The target is the jacalin-type lectin domain-containing protein from Sistotremastrum.

Target sequence: MSELSGIFEYQPLPPNHSIYARFNIGSLSFEYTGSISSHSGNNIPLSSQYATVYFNNFGELIGQSTFQGTIGTIDRLTVEIKLSSGVLIRALLSSTYFPAAEIGGVGSWRLIQSSGTSIHSQAPED

Starting minibinder: DEYYIDINDPEFKRFLVRVFDAMAAGDEKEVEKIKKKFEEKFDEEKQKQFKRIVDIFKEYLESQ

Computed backbone of the complex, before any changes:
């Protein structure tokens, strides 16, 4: 079982209707973007800087998979997303999220490699 | 800047899966075989991308 740290975003409203997660190994990023096709419950968007992906091999972080999950689990502070590949994405929330949302859909992984020199431009001021 | 890799190429994906699995297993002979086969099938630009991805993954494994 392997783990990577990253971020998670839930954007259920138009035009997005999506989830997004990104996990990094140095300058290499594994991004999952899922289109929500099944939704019940809370539709307030959120993001978390404390996401973890659990996987058995890197082939699971490549290609397409369906997803199914809950935002605002038992403790109202957790996101849990299961992919059809067997991958689990968990995220911690900074405040309670209630009522919970149940979501499902289809998504895919992307691999992005940063040049390194441009990554420092995250602080855009002079 | 940020550099999008076309990982949706099925052949490129197969090579990545194979090399990641071989590296995780510590099978250095298989890793070298995969690198050689990749060099025979893909152009210089993709070879550089592949090498960089392999190097980054190697650093990850060493940090485990």

All structures and binding outcomes here are computed predictions, and none comes from an experiment.

## Step 1: Position 2

Should E2M be considered a gain-of-binding variant? No, predicted binding is neutral. The binder's loop residue Glu2 rests against target Ile112, and the uncharged methionine does the same. The starting design remains the baseline.

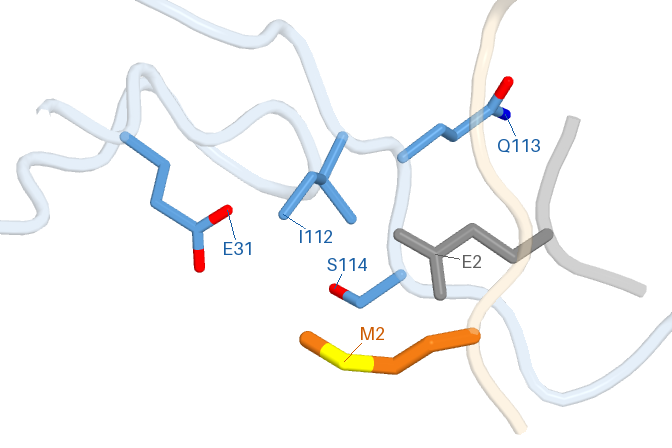
E2M near target Ile112, with the old side chain gray, the new one orange and target residues blue. Throughout, dashed lines are the polar contacts of just the one model drawn; some don't hold up in repeat predictions, and the text doesn't count them.

## Step 2: Positions 8 and 13

True or false: N8L/K13R strengthens binding. False; predicted binding is essentially unchanged. Binder loop position 8 makes no lasting contact either way. In the first helix, Arg13 lies against target Ile62 as lysine did, both offering a long carbon stem. Binder Phe57 also reaches target Ile25, but the baseline stays.

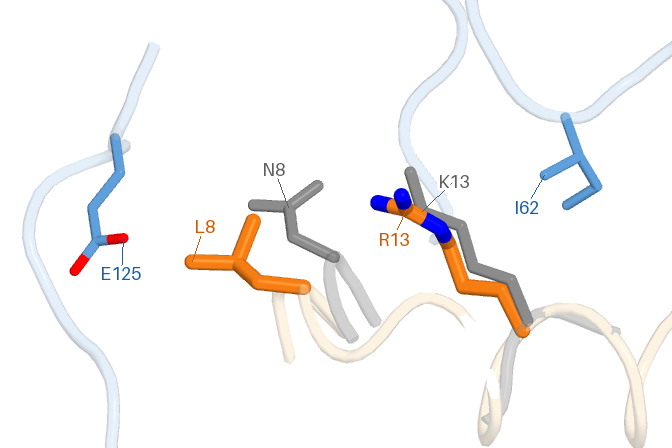
N8L/K13R with target Ile62 and Glu125.

## Step 3: Positions 2 and 49

With E2V/Q49N, would the binder hold the target more firmly? No, about as firmly as before in the prediction. Binder Glu2 touched target Ile112, while Gln49, in the third helix, grazed target Gln113. The variant cannot be placed reliably, so its contacts are unknown. Neither substitution is kept.

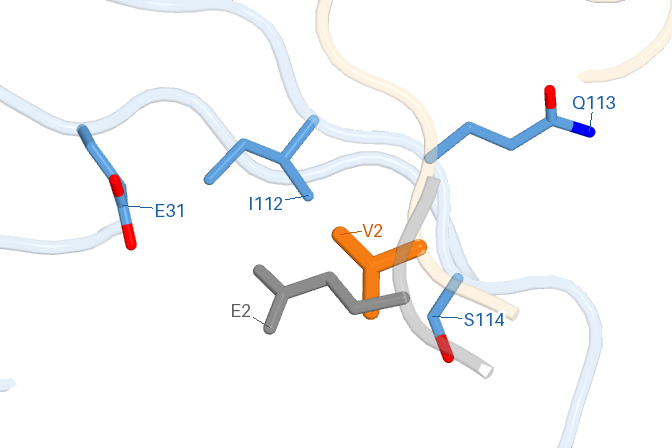
E2V near target Ile112 and Ser114.

## Step 4: Position 6

Is D6I a gain-of-binding variant? Yes, the predicted gain is large. Asp6, in the binder's strand, had no stable partner, whereas isoleucine packs against target Arg110. Branched isoleucine suits a strand and can cover arginine's carbon stem, which may explain the gain. The binder also shifts: its Val17 reaches target Phe58, while its Ile56 and Tyr60 leave target Leu28 and Phe58, respectively. D6I joins the baseline.

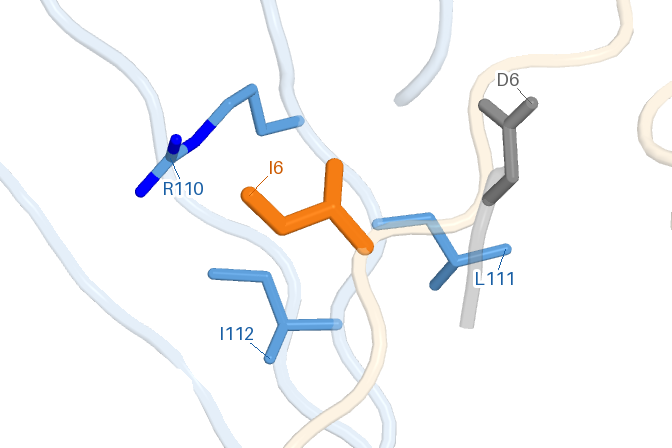
D6I beside target Arg110, Leu111 and Ile112.

## Step 5: Positions 7 and 49

True or false: I7Y/Q49L strengthens binding. False; predicted binding gets much weaker. Binder Ile7, just past the strand, packed against target Leu111 and shared a backbone hydrogen bond with it. Binder Gln49 hydrogen-bonded to target Gln113 in this baseline. Tyrosine may be too bulky, and leucine's side chain cannot hydrogen-bond, but no dependable pose emerges to test either idea. Both are dropped.

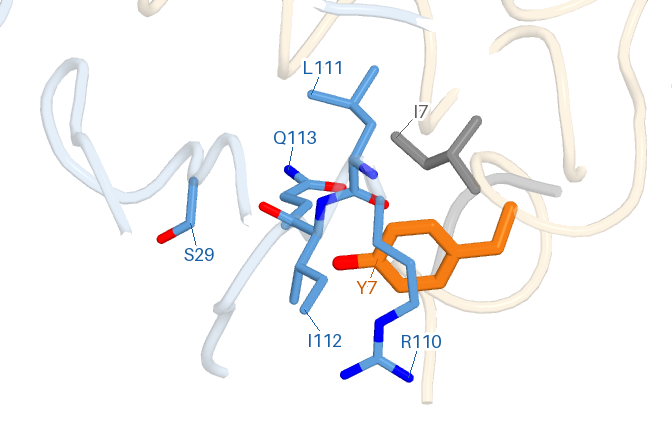
I7Y laid onto the earlier pose, near target Leu111.

## Step 6: Positions 1 and 57

Would D1S/F57Y give a firmer hold? Yes, the modelled hold is firmer. The binder's first residue only brushes the target, before and after. In its third helix, Phe57 touched target Ile25 and Phe58; Tyr57 keeps Phe58 and meets target Asn57, a polar neighbor that may suit its hydroxyl.

As the pose shifts, binder Asp21 hydrogen-bonds to target Asn57, binder Phe20 gains target Gly59 and Ile62, and binder Val17 loses target Phe58 and Gly59. Both substitutions enter the baseline, with their separate effects unknown.

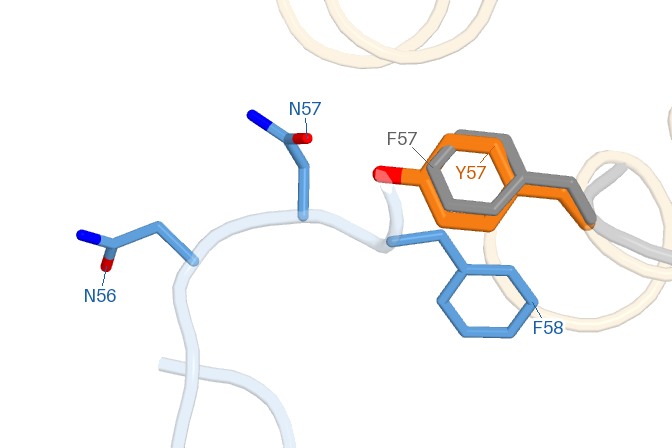
F57Y beside target Asn56, Asn57 and Phe58.

## Step 7: Position 56

Does I56L count as a gain-of-binding variant? No, it is predicted to lose much of its binding. Ile56, in the binder's third helix, sat against target Ile25 and Leu28. Leucine only skims target Ile25, Ser27 and Gln113. The binder moves, and the contacts its Phe20 and Asp21 just gained are lost, though others form. Since the two side chains are isomers, shape is the likely cause: isoleucine branches nearer the backbone. Ile56 stays.

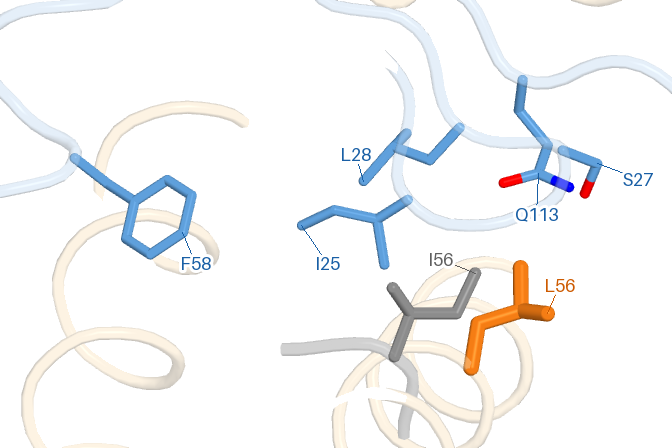
I56L among target Ile25, Ser27, Leu28 and Gln113.

## Step 8: Positions 4 and 21

True or false: Y4E/D21N strengthens binding. True, predicted binding improves. In the binder's strand, Tyr4 lay against target Ile112 and Ser114. Glutamate keeps Ile112 and adds a salt bridge to target Arg22. In the binder's first helix, Asn21 preserves aspartate's hydrogen bond to target Asn57 without the charge. Either change could be responsible, and both join the baseline.

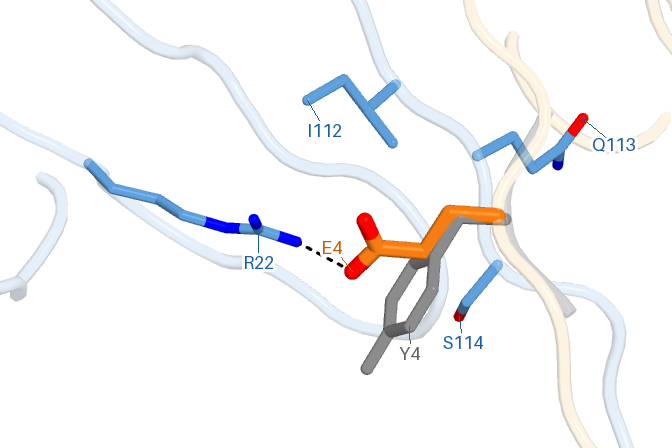
Y4E with target Arg22, Ile112 and Ser114.

## Step 9: Positions 4 and 20

Would the binder grip more firmly with E4R/F20V? No, far less firmly, according to the prediction. Binder Arg4 still touches target Ile112, but its reversed charge pairs with target Glu31 instead of Arg22. In the first helix, Phe20 covered target Phe58, Gly59 and Ile62, while the smaller valine reaches only Phe58. Binder Asn21 and Ala24 also lose their contacts with target Asn57. Thinner packing may contribute, though neither substitution is isolated. The baseline holds.

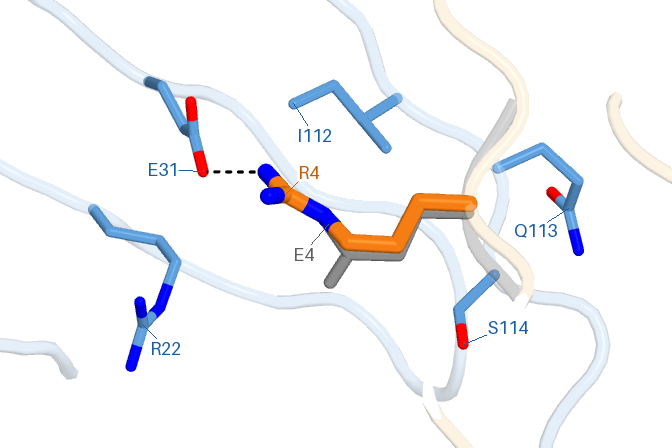
E4R with target Arg22, Glu31 and Ile112.

## Step 10: Positions 21 and 49

Should N21L/Q49D be considered a gain-of-binding variant? No, the computed loss is large. Binder Leu21 touches target Asn57 but cannot make asparagine's side-chain hydrogen bond, and Asp49 loses glutamine's faint contact with target Gln113. The strand pairing rearranges too: binder Tyr3 and Ile5 lose backbone bonds to target Ser115 and Gln113, and binder Glu2 takes over target Arg22 from Glu4. That slippage may be the cost. The pair is discarded.

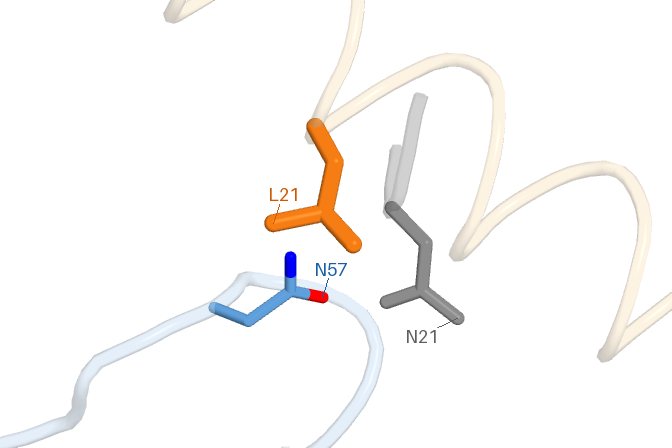
N21L beside target Asn57.

## Step 11: Position 13

True or false: K13A strengthens binding. False; predicted binding falls sharply. Binder Lys13 lay against target Ile62, which alanine scarcely reaches. Arginine was tolerated in step 2, so a long side chain seems to matter here, although its positive charge could matter too. Lys13 is retained.

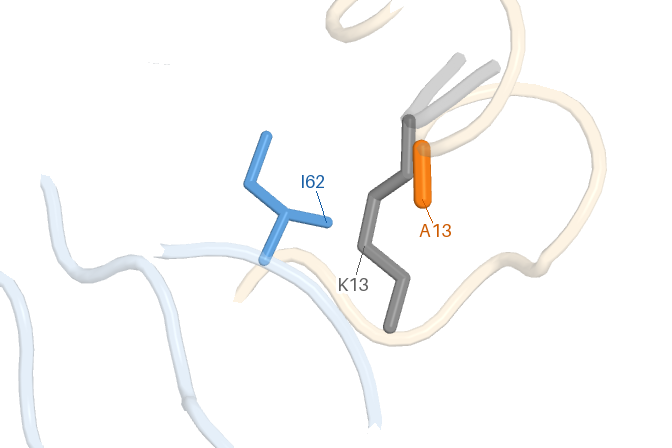
K13A beside target Ile62.

## Step 12: Positions 33 and 35

Would K33R/K35I tighten the hold? No, the predicted hold is about the same. Both positions lie in the binder's second helix and make no sustained target contact before or after, which probably explains the indifference. The baseline is unchanged.

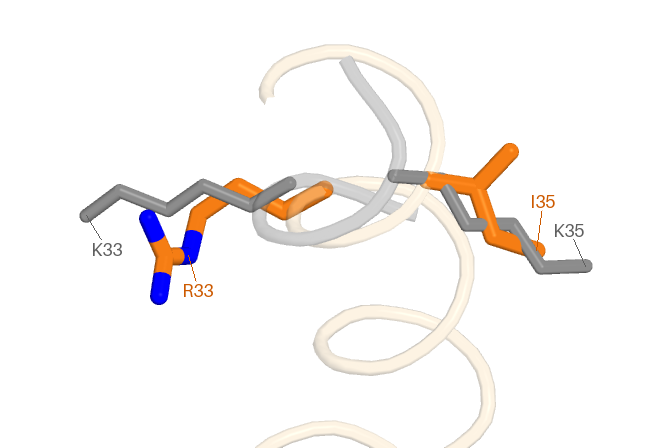
K33R/K35I, with no target residue close enough to draw.

## Step 13: Positions 49 and 57

Is Q49L/Y57F a gain-of-binding variant? No, predicted binding drops steeply. Binder Leu49 packs against target Gln113, which glutamine only grazed. Without its hydroxyl, binder residue 57 keeps target Phe58 but loses target Asn57. Binder Asn21 also loses its hydrogen bond to that asparagine, and binder Tyr60 leaves target Ser2. The reversal at 57 may contribute, but Q49L also featured in step 5's loss. Neither is kept.

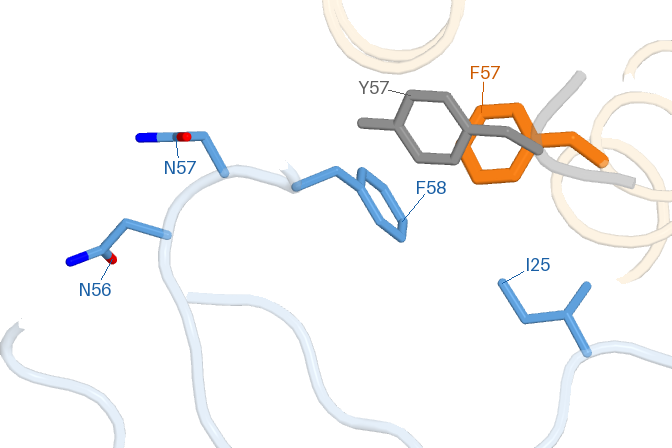
Y57F with target Ile25, Asn57 and Phe58.

## Step 14: Positions 2 and 4

True or false: E2D/E4S strengthens binding. False; modelled binding is essentially unchanged. Binder Asp2 touches target Gly116, where glutamate brushed Ser114 and Ser115. Binder Ser4 gives up target Ile112 and the Arg22 salt bridge, settling against Ser114. The bridge therefore looks dispensable, at least alongside Asp2. The baseline stays.

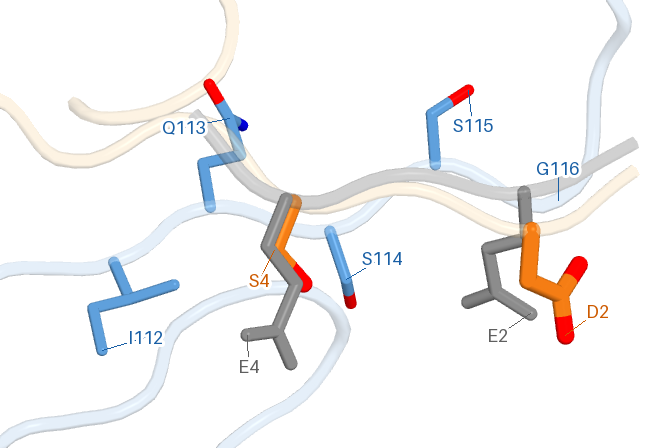
E2D/E4S near target Ile112, Ser114, Ser115 and Gly116.

## Step 15: Positions 2 and 20

With E2N/F20L, would the binder hold on more firmly? Yes, a firmer hold is predicted. Binder residue 2 remains peripheral, now skimming target Ser118. Binder Leu20 keeps only target Phe58, but binder Val17 gains Phe58 and Gly59, perhaps because leucine leaves it room. Binder Asn21 now packs against target Asn57 instead of hydrogen-bonding to it, and binder Ile56 loses target Leu28. These trades do not clearly explain the gain. Both substitutions join the baseline.

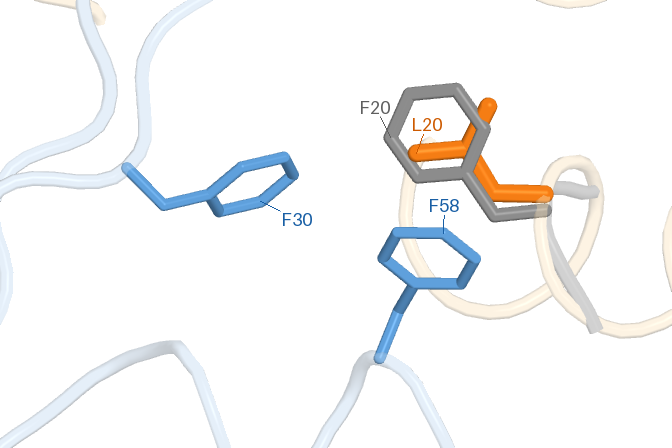
F20L with target Phe30 and Phe58.

## Step 16: Positions 4 and 20

Does E4M/L20V qualify as a gain-of-binding variant? No, a large loss is predicted. Methionine cannot keep binder Glu4's salt bridge to target Arg22, and valine is shorter than the leucine that met target Phe58. No trustworthy pose is found. Since step 14 tolerated losing the bridge and step 9 also lost with Val20, valine is the stronger suspect. Both are dropped.

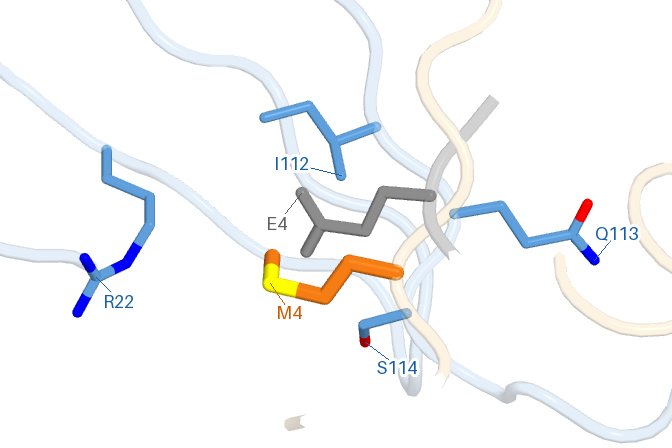
E4M near target Arg22 and Ile112.

## Step 17: Positions 3 and 56

True or false: Y3W/I56V strengthens binding. False; computed binding is far weaker. Binder Tyr3, just before the strand, packed against target Ser115 and bonded to it through the backbone, while binder Ile56 touched target Ile25. Tryptophan adds bulk and valine removes a carbon, but the variant's placement is too uncertain to show the consequences. The baseline holds.

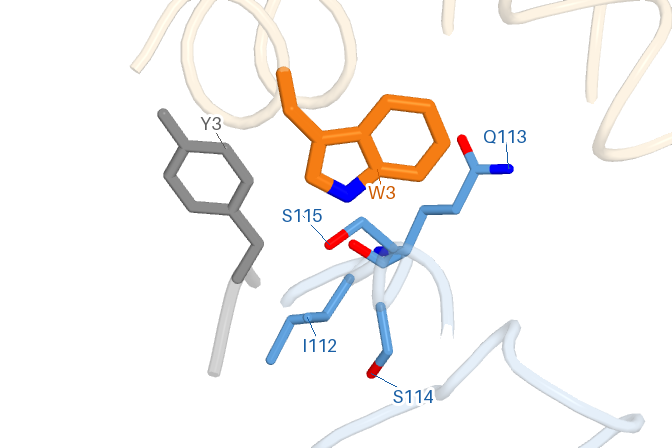
Y3W laid onto the earlier pose, near target Ser115.

## Step 18: Positions 56 and 57

Would I56V/Y57M give a firmer grip? No, about the same grip is expected. Binder Val56, branched like isoleucine, keeps target Ile25 and adds Gly26. Binder Met57 covers target Ile25 and Phe58, as tyrosine does in this baseline, so neither ring nor hydroxyl seems essential. Valine's tolerance here points toward Trp3 as the problem in step 17. The baseline stays.

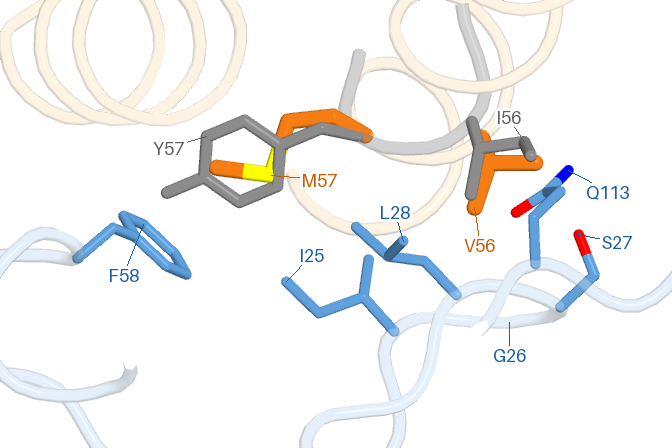
I56V/Y57M with target Ile25, Gly26 and Phe58.

## What the target wants

The best design comes from step 15 and carries D1S/E2N/Y4E/D6I/F20L/D21N/F57Y. It has a confidently modelled interface and is predicted to bind far better than the start.

Final sequence: SNYEIIINDPEFKRFLVRVLNAMAAGDEKEVEKIKKKFEEKFDEEKQKQFKRIVDIYKEYLESQ

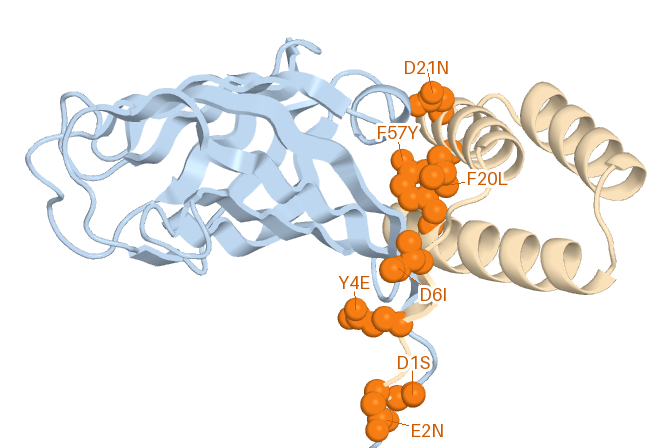
The final complex, with the target pale blue, the binder pale orange and the changed side chains as orange spheres.

The predictions favor a binder that pairs with the target's strand, using backbone bonds from binder Tyr3, Ile5 and Ile7 to target Ser115, Gln113 and Leu111. Isoleucine at binder position 6, against target Arg110, is the clearest single gain. Binder Glu4 complements target Arg22 but appears replaceable.

They also favor hydrophobic helix faces. Binder Val17, Leu20 and Tyr57 surround target Phe58, while binder Ile53, Ile56 and Tyr60 cover the patch formed by target Leu4, Ile25 and Leu28. Keep binder position 13 long, 21 polar beside target Asn57, and 56 branched near the backbone.

Avoid Ala13 and Leu56 in the binder, each a large predicted loss on its own. Treat Val20, leucine or aspartate at 49, and larger rings at 3 or 7 with caution, since they appear only in paired substitutions predicted to weaken binding.